# Shaping a helical minibinder against a RelE/ParE family toxin

The target, a type II toxin-antitoxin system RelE/ParE family toxin from Bacteroidota: MVEINWTKQAVKDIDNIAEFIAKDSEHYAQIQVQRLLLSVKPLERFPKRGKVVPEKQDPSIREVLVGSYRVIYRIVSKTRIDVPFITANDYLKTALPSKQNNHFFFGWVS

The starting binder, 72 residues long: MDEELQNFFETKIDKFEERLRRLGDEEARRELARRIRALRRGVRENRTSFRILRYELRQLREMLEEEERRRR

Modelled complex:
Amino acid sequence: MVEINWTKQAVKDIDNIAEFIAKDSEHYAQIQVQRLLLSVKPLERFPKRGKVVPEKQDPSIREVLVGSYRVIYRIVSKTRIDVPFITANDYLKTALPSKQNNHFFFGWVS
Amino acid sequence: MDEELQNFFETKIDKFEERLRRLGDEEARRELARRIRALRRGVRENRTSFRILRYELRQLREMLEEEERRRR
């Protein structure tokens, strides 16, 4: 079994997502956090299940899509996965070239 | 709450307790320890809602940060 380590930044991202949604719905905020947390559970047995992040071209950096979010993870070792951050799932938008690319969207890296 | 959410809050409580042990003010440490233990029990017994857990943890974290700034 591979250990999943949610980094401090990823926990902060979850908190921020929950806070944003909770302004309109505490119930949906809870559902979304559950979905984010559940999304990485299969990686304990199948660490290569997520797709390689296109903009990184590093087979250890992968993603799982969860509705509007991309959960970015890194296979650190045979026994450890880190989840360093969560970003917006904007894949359809990034099918068109983006002028500025952060680590979270498909597009160019200069 | 499902197991993944309970584990999420348990981990946050664990990190809070690690920081709490370093607090010099014994009375503040004792008070915060009592409150975080009650919150952990609510998580483990699945009695405390997601909204309340988020609110209480934020309040406790703010209190701990304030006490950390007051060192004498």

The site is a mostly helical face of the toxin. Val11, Ile14, Ala18, Ala29, Val33, Leu37 and Leu38 supply nonpolar surface, Asp15, Glu19 and Glu26 supply negative charge, and Trp6, Thr7 and Lys8 lie at one end. All structures and binding effects here are computed estimates that only experiments could confirm.

Each candidate is built on the baseline, the best design so far, and compared with it. The starting binder has no reliably placed binding mode.

## The amino terminus and the first and third helices

The first candidate combines E4Y and K12F in the binder's first helix with R51M in its third, and the modelled interaction gets weaker. Neither design docks convincingly, so no single mutation can be blamed.

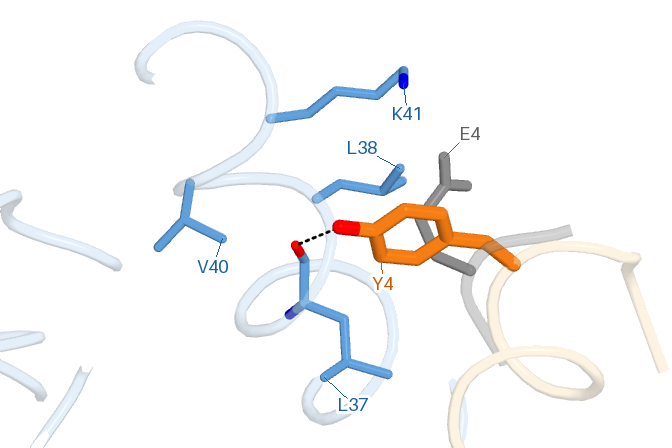
E4Y near target Leu37, Leu38, Val40 and Lys41, with the old side chain gray, the new one orange and target residues blue. Throughout, dashed lines are the polar contacts of just the one model drawn; some don't hold up in repeat predictions, and the text doesn't count them.

E4K on its own is predicted to be deleterious. Reversing this charge leaves the binder's placement uncertain, with no dependable contacts to explain the loss.

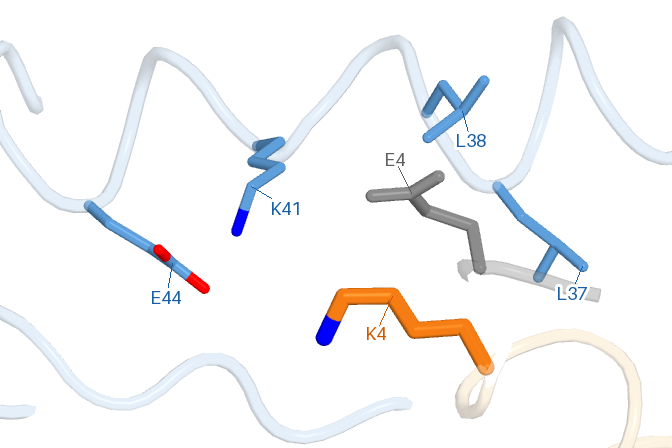
E4K with target Leu37, Leu38, Lys41 and Glu44.

With R54Q, in the third helix, the modelled interaction weakens. Losing a positive charge could matter against a partly acidic site, but without a settled pose that is conjecture.

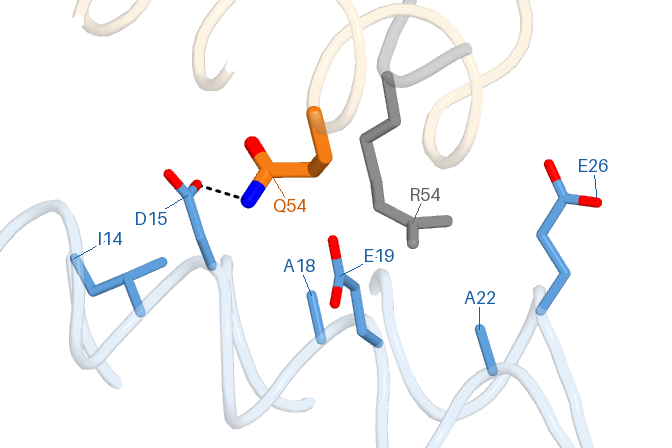
R54Q with target Ile14, Asp15, Ala18, Glu19, Ala22 and Glu26.

M1R, at the binder's amino terminus, is predicted to be neutral. The docking stays unresolved, and the starting design remains the baseline.

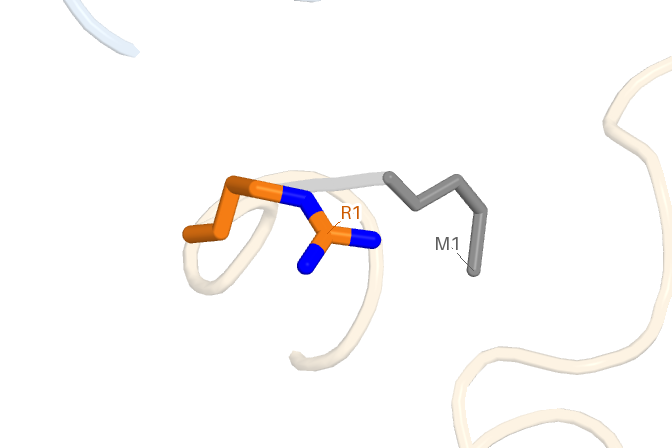
M1R, with the old binder laid onto the new pose and no target residue near enough to draw.

Y55R, in the third helix, is predicted to be beneficial and becomes the baseline. The binder now has a defined pose, yet Arg55 makes no persistent contact with the target. The effect may be indirect, perhaps through added positive charge or the binder's own packing.

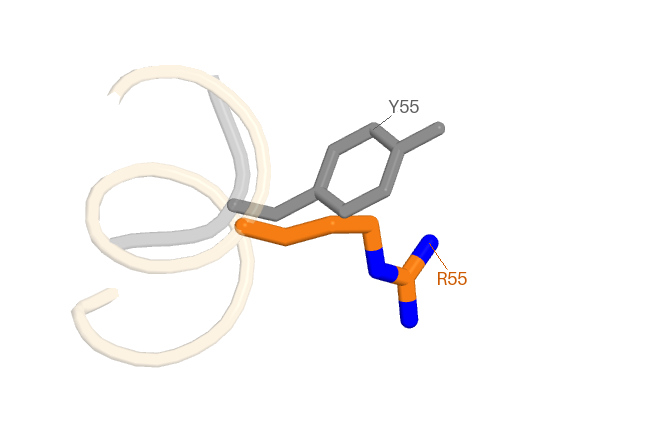
Y55R, with no target residue close enough to draw.

## The nonpolar face and its charged edges

F50T makes the modelled interaction much weaker. In the baseline, binder Phe50 rests against target Ala29, Gln30 and Val33, and with threonine the pose becomes uncertain. A small, polar side chain probably cannot cover the surface that the ring does.

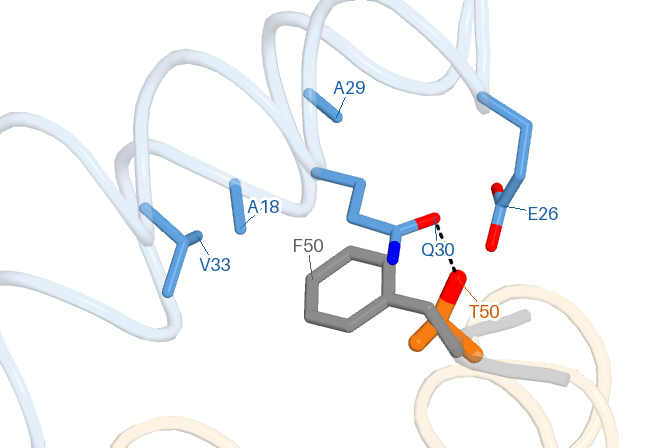
F50T with target Ala18, Glu26, Ala29, Gln30 and Val33.

K12I leaves the modelled interaction essentially unchanged and is not kept. Binder Lys12 touches target Val11 and forms a salt bridge with Asp15, whereas isoleucine keeps only the Val11 contact. Elsewhere, binder Phe8 gains target Trp6 while binder Leu5 loses target Val33. The salt bridge seems dispensable, or its loss is offset.

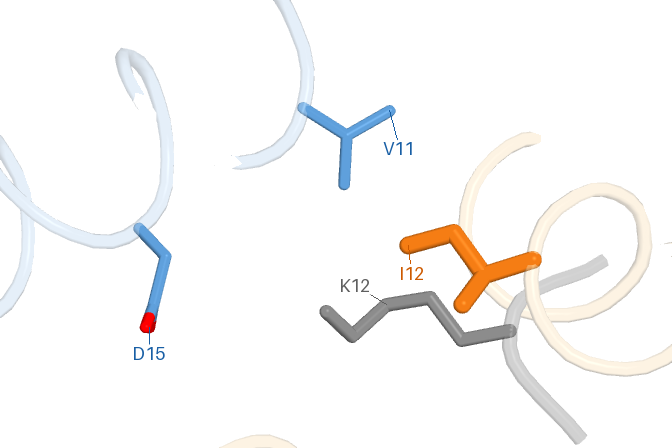
K12I with target Val11 and Asp15.

L5A is predicted to be strongly deleterious. Binder Leu5, in the first helix, lies against target Gln30, Val33 and Gln34, and trimming it to a methyl group leaves no reliable pose. Its bulk likely fills space along that target helix.

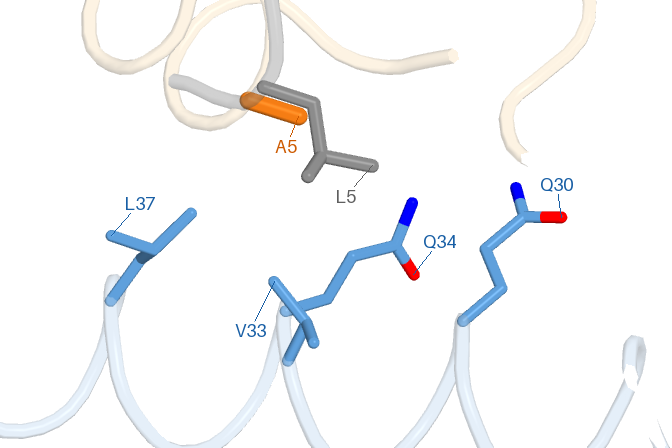
L5A with target Gln30, Val33, Gln34 and Leu37.

At the same position, L5I is predicted to be neutral. Isoleucine retains only the Gln34 contact, while binder Glu4 picks up target Leu37. A side chain of leucine's size appears adequate in this setting, but the baseline keeps Leu5.

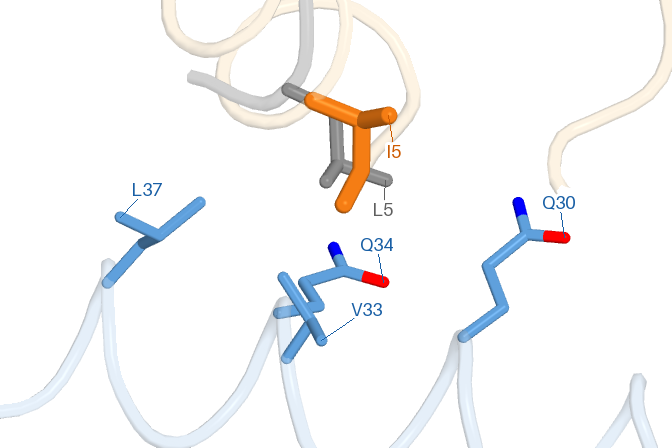
L5I with target Gln30, Val33, Gln34 and Leu37.

The modelled interaction gets far weaker with R54Y. Binder Arg54 lies over target Ala18 and pairs with Glu26, while the tyrosine variant cannot be placed reliably. Glutamine also fared poorly here, which suggests that the position needs arginine's charge and reach.

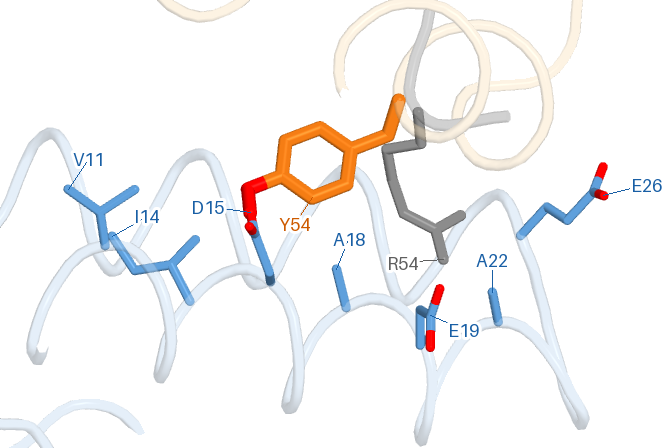
R54Y with target Val11, Ile14, Asp15, Ala18, Glu19, Ala22 and Glu26.

## Along the first helix

E4T, K12W and K15H arrive together, and the modelled interaction gets much stronger, making this candidate the baseline. Binder Glu4 had touched target Leu38 and formed a salt bridge with Lys41; Thr4 gives up that bridge and sits against Leu37 and Leu38. Binder Trp12 trades lysine's salt bridge with target Asp15 for packing against both Val11 and Asp15. Binder Lys15 had no lasting contact, but His15 hydrogen-bonds to the backbone of target Trp6 and nestles against Thr7 and Lys8.

On the third helix, binder Arg54 and Arg58 now both form salt bridges with target Asp15. Broader packing, a backbone hydrogen bond and new charge pairing could all contribute, and the gain cannot be assigned to any one mutation.

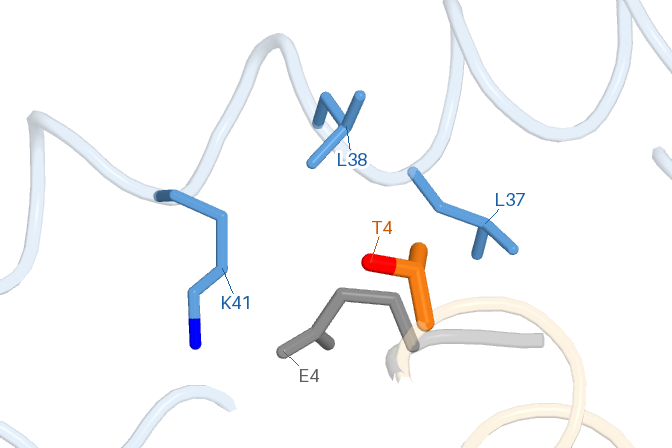
E4T with target Leu37, Leu38 and Lys41.

Tried on this baseline, L5I is predicted to be deleterious. Isoleucine still reaches target Val33 and Gln34 but loses leucine's contact with Gln30. Since the same mutation was neutral earlier, its branching next to the backbone may be less well accommodated in this remodelled interface.

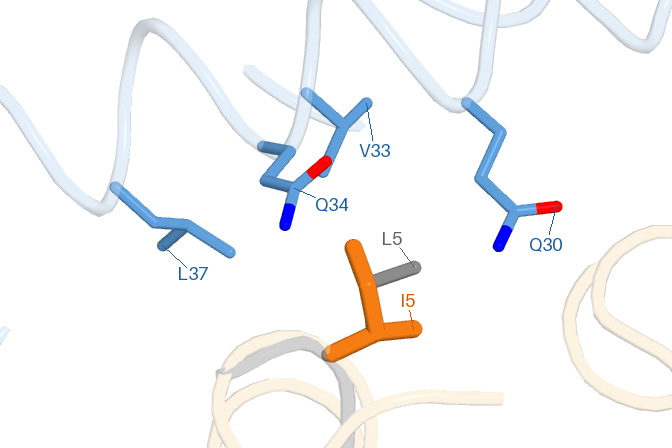
L5I with target Gln30, Val33, Gln34 and Leu37.

## Contacts at both ends of the site

F50V sharply weakens the modelled interaction. Binder Phe50 here spans target Glu26, Ala29, Gln30 and Val33, and valine leaves the docking unresolved. Taken with threonine, this suggests that a small side chain falls short whether polar or nonpolar.

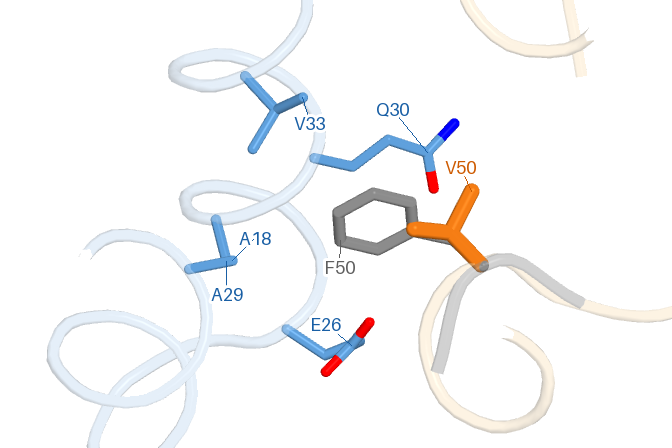
F50V, laid onto the earlier design's pose, with target Ala18, Glu26, Ala29, Gln30 and Val33.

For H15F, the prediction is strongly deleterious. Phenylalanine offers a ring but cannot make binder His15's hydrogen bond to the target Trp6 backbone, and the pose is no longer well defined. That bond probably matters, though the larger ring might also fit poorly against target Thr7 and Lys8.

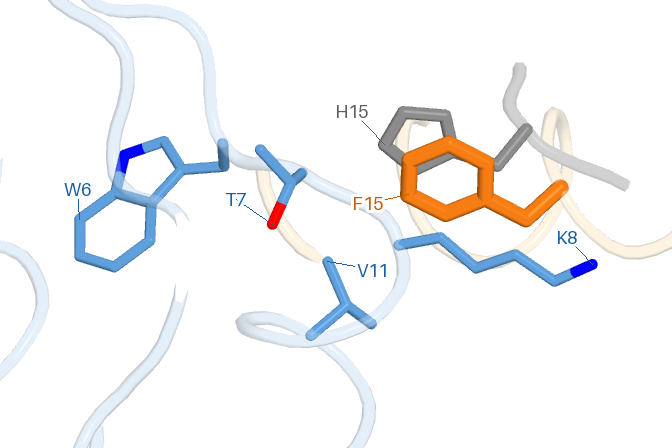
H15F with target Trp6, Thr7, Lys8 and Val11.

R51A strengthens the modelled interaction and is carried forward. Binder Arg51 touched target Glu26, with a backbone hydrogen bond but no salt bridge. Alanine keeps the packing without the hydrogen bond, so the contacts do not explain the gain. Its small size and preference for helices may help.

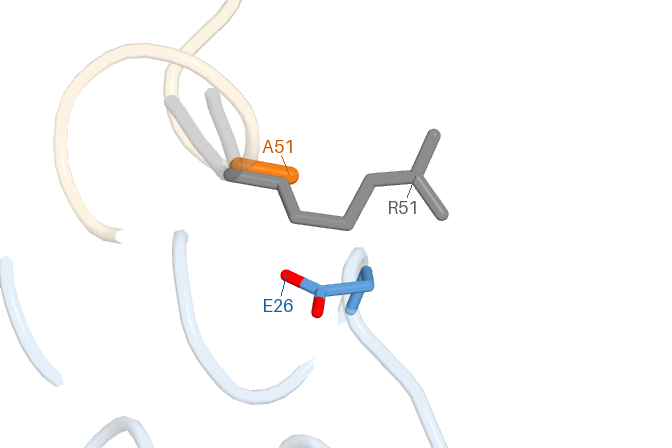
R51A with target Glu26.

F8L is predicted to be highly deleterious. Binder Phe8, in the first helix, covers target Val11, Ile14 and Leu37, and with leucine no dependable pose remains. A broad ring presumably bridges these residues, which come from separate target helices, better than a smaller aliphatic group can.

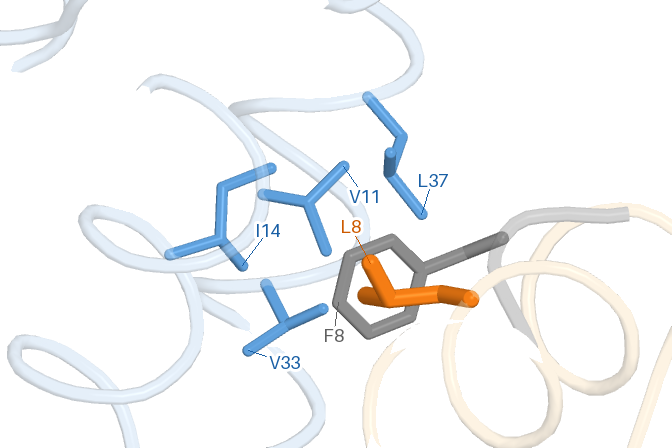
F8L with target Val11, Ile14, Val33 and Leu37.

D14N, also in the first helix, makes no appreciable difference to the modelled interaction and is not kept. Neither binder Asp14 nor its replacement engages the target consistently, which fits the indifference to charge.

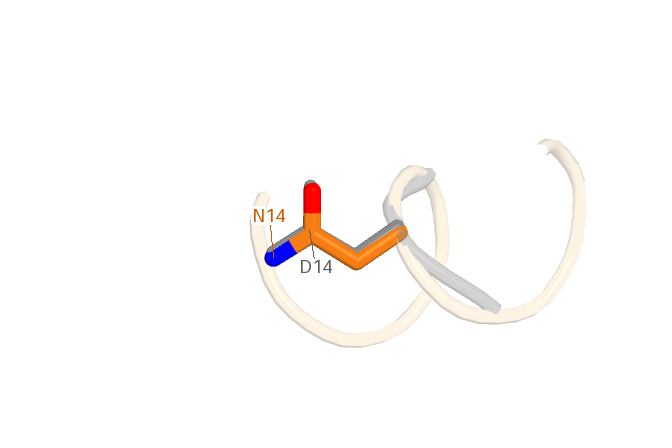
D14N, with no target residue near enough to draw.

## What this surface wants

The best design carries E4T, K12W, K15H, R51A and Y55R: MDETLQNFFETWIDHFEERLRRLGDEEARRELARRIRALRRGVRENRTSFAILRRELRQLREMLEEEERRRR

Its interface is confidently modelled, and its predicted interaction is far stronger than that of the start.

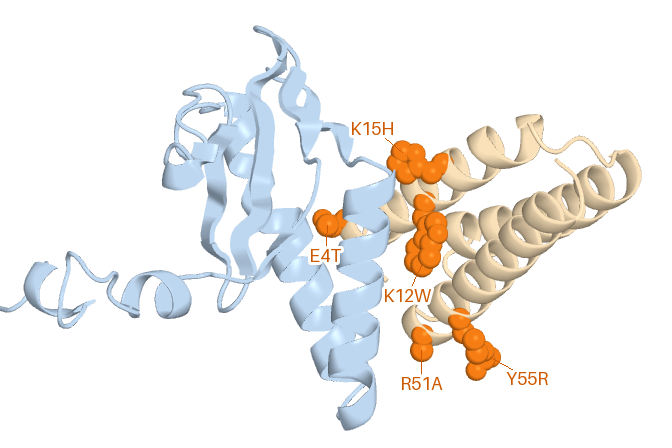
The final complex, with the target pale blue, the binder pale orange and side chains that differ from the start as orange spheres.

The predictions favor large hydrophobic side chains at the center: binder Phe8 over target Val11, Ile14 and Leu37, binder Phe50 over target Ala29, Gln30 and Val33, and binder Leu5 along target Gln30, Val33 and Gln34. Binder Thr4 and Trp12 extend this packing, though their separate contributions are unknown.

Around that center, the models prefer matched polar groups. Binder His15 hydrogen-bonds to the target Trp6 backbone, and binder Arg54 and Arg58 pair with target Asp15 and Glu19. Binder Asp2 hydrogen-bonds to target Gln34, and binder Glu18 pairs with target Lys8, although binder Arg22 puts a like charge near that lysine; these positions and Arg58 were never varied. Alanine is favored over arginine at binder position 51, and arginine over tyrosine at 55, for reasons the contacts leave open.

The predictions argue against shrinking binder positions 5, 8 or 50, putting isoleucine at 5 in the final interface, removing the hydrogen-bonding group at 15, or replacing Arg54 with an uncharged residue.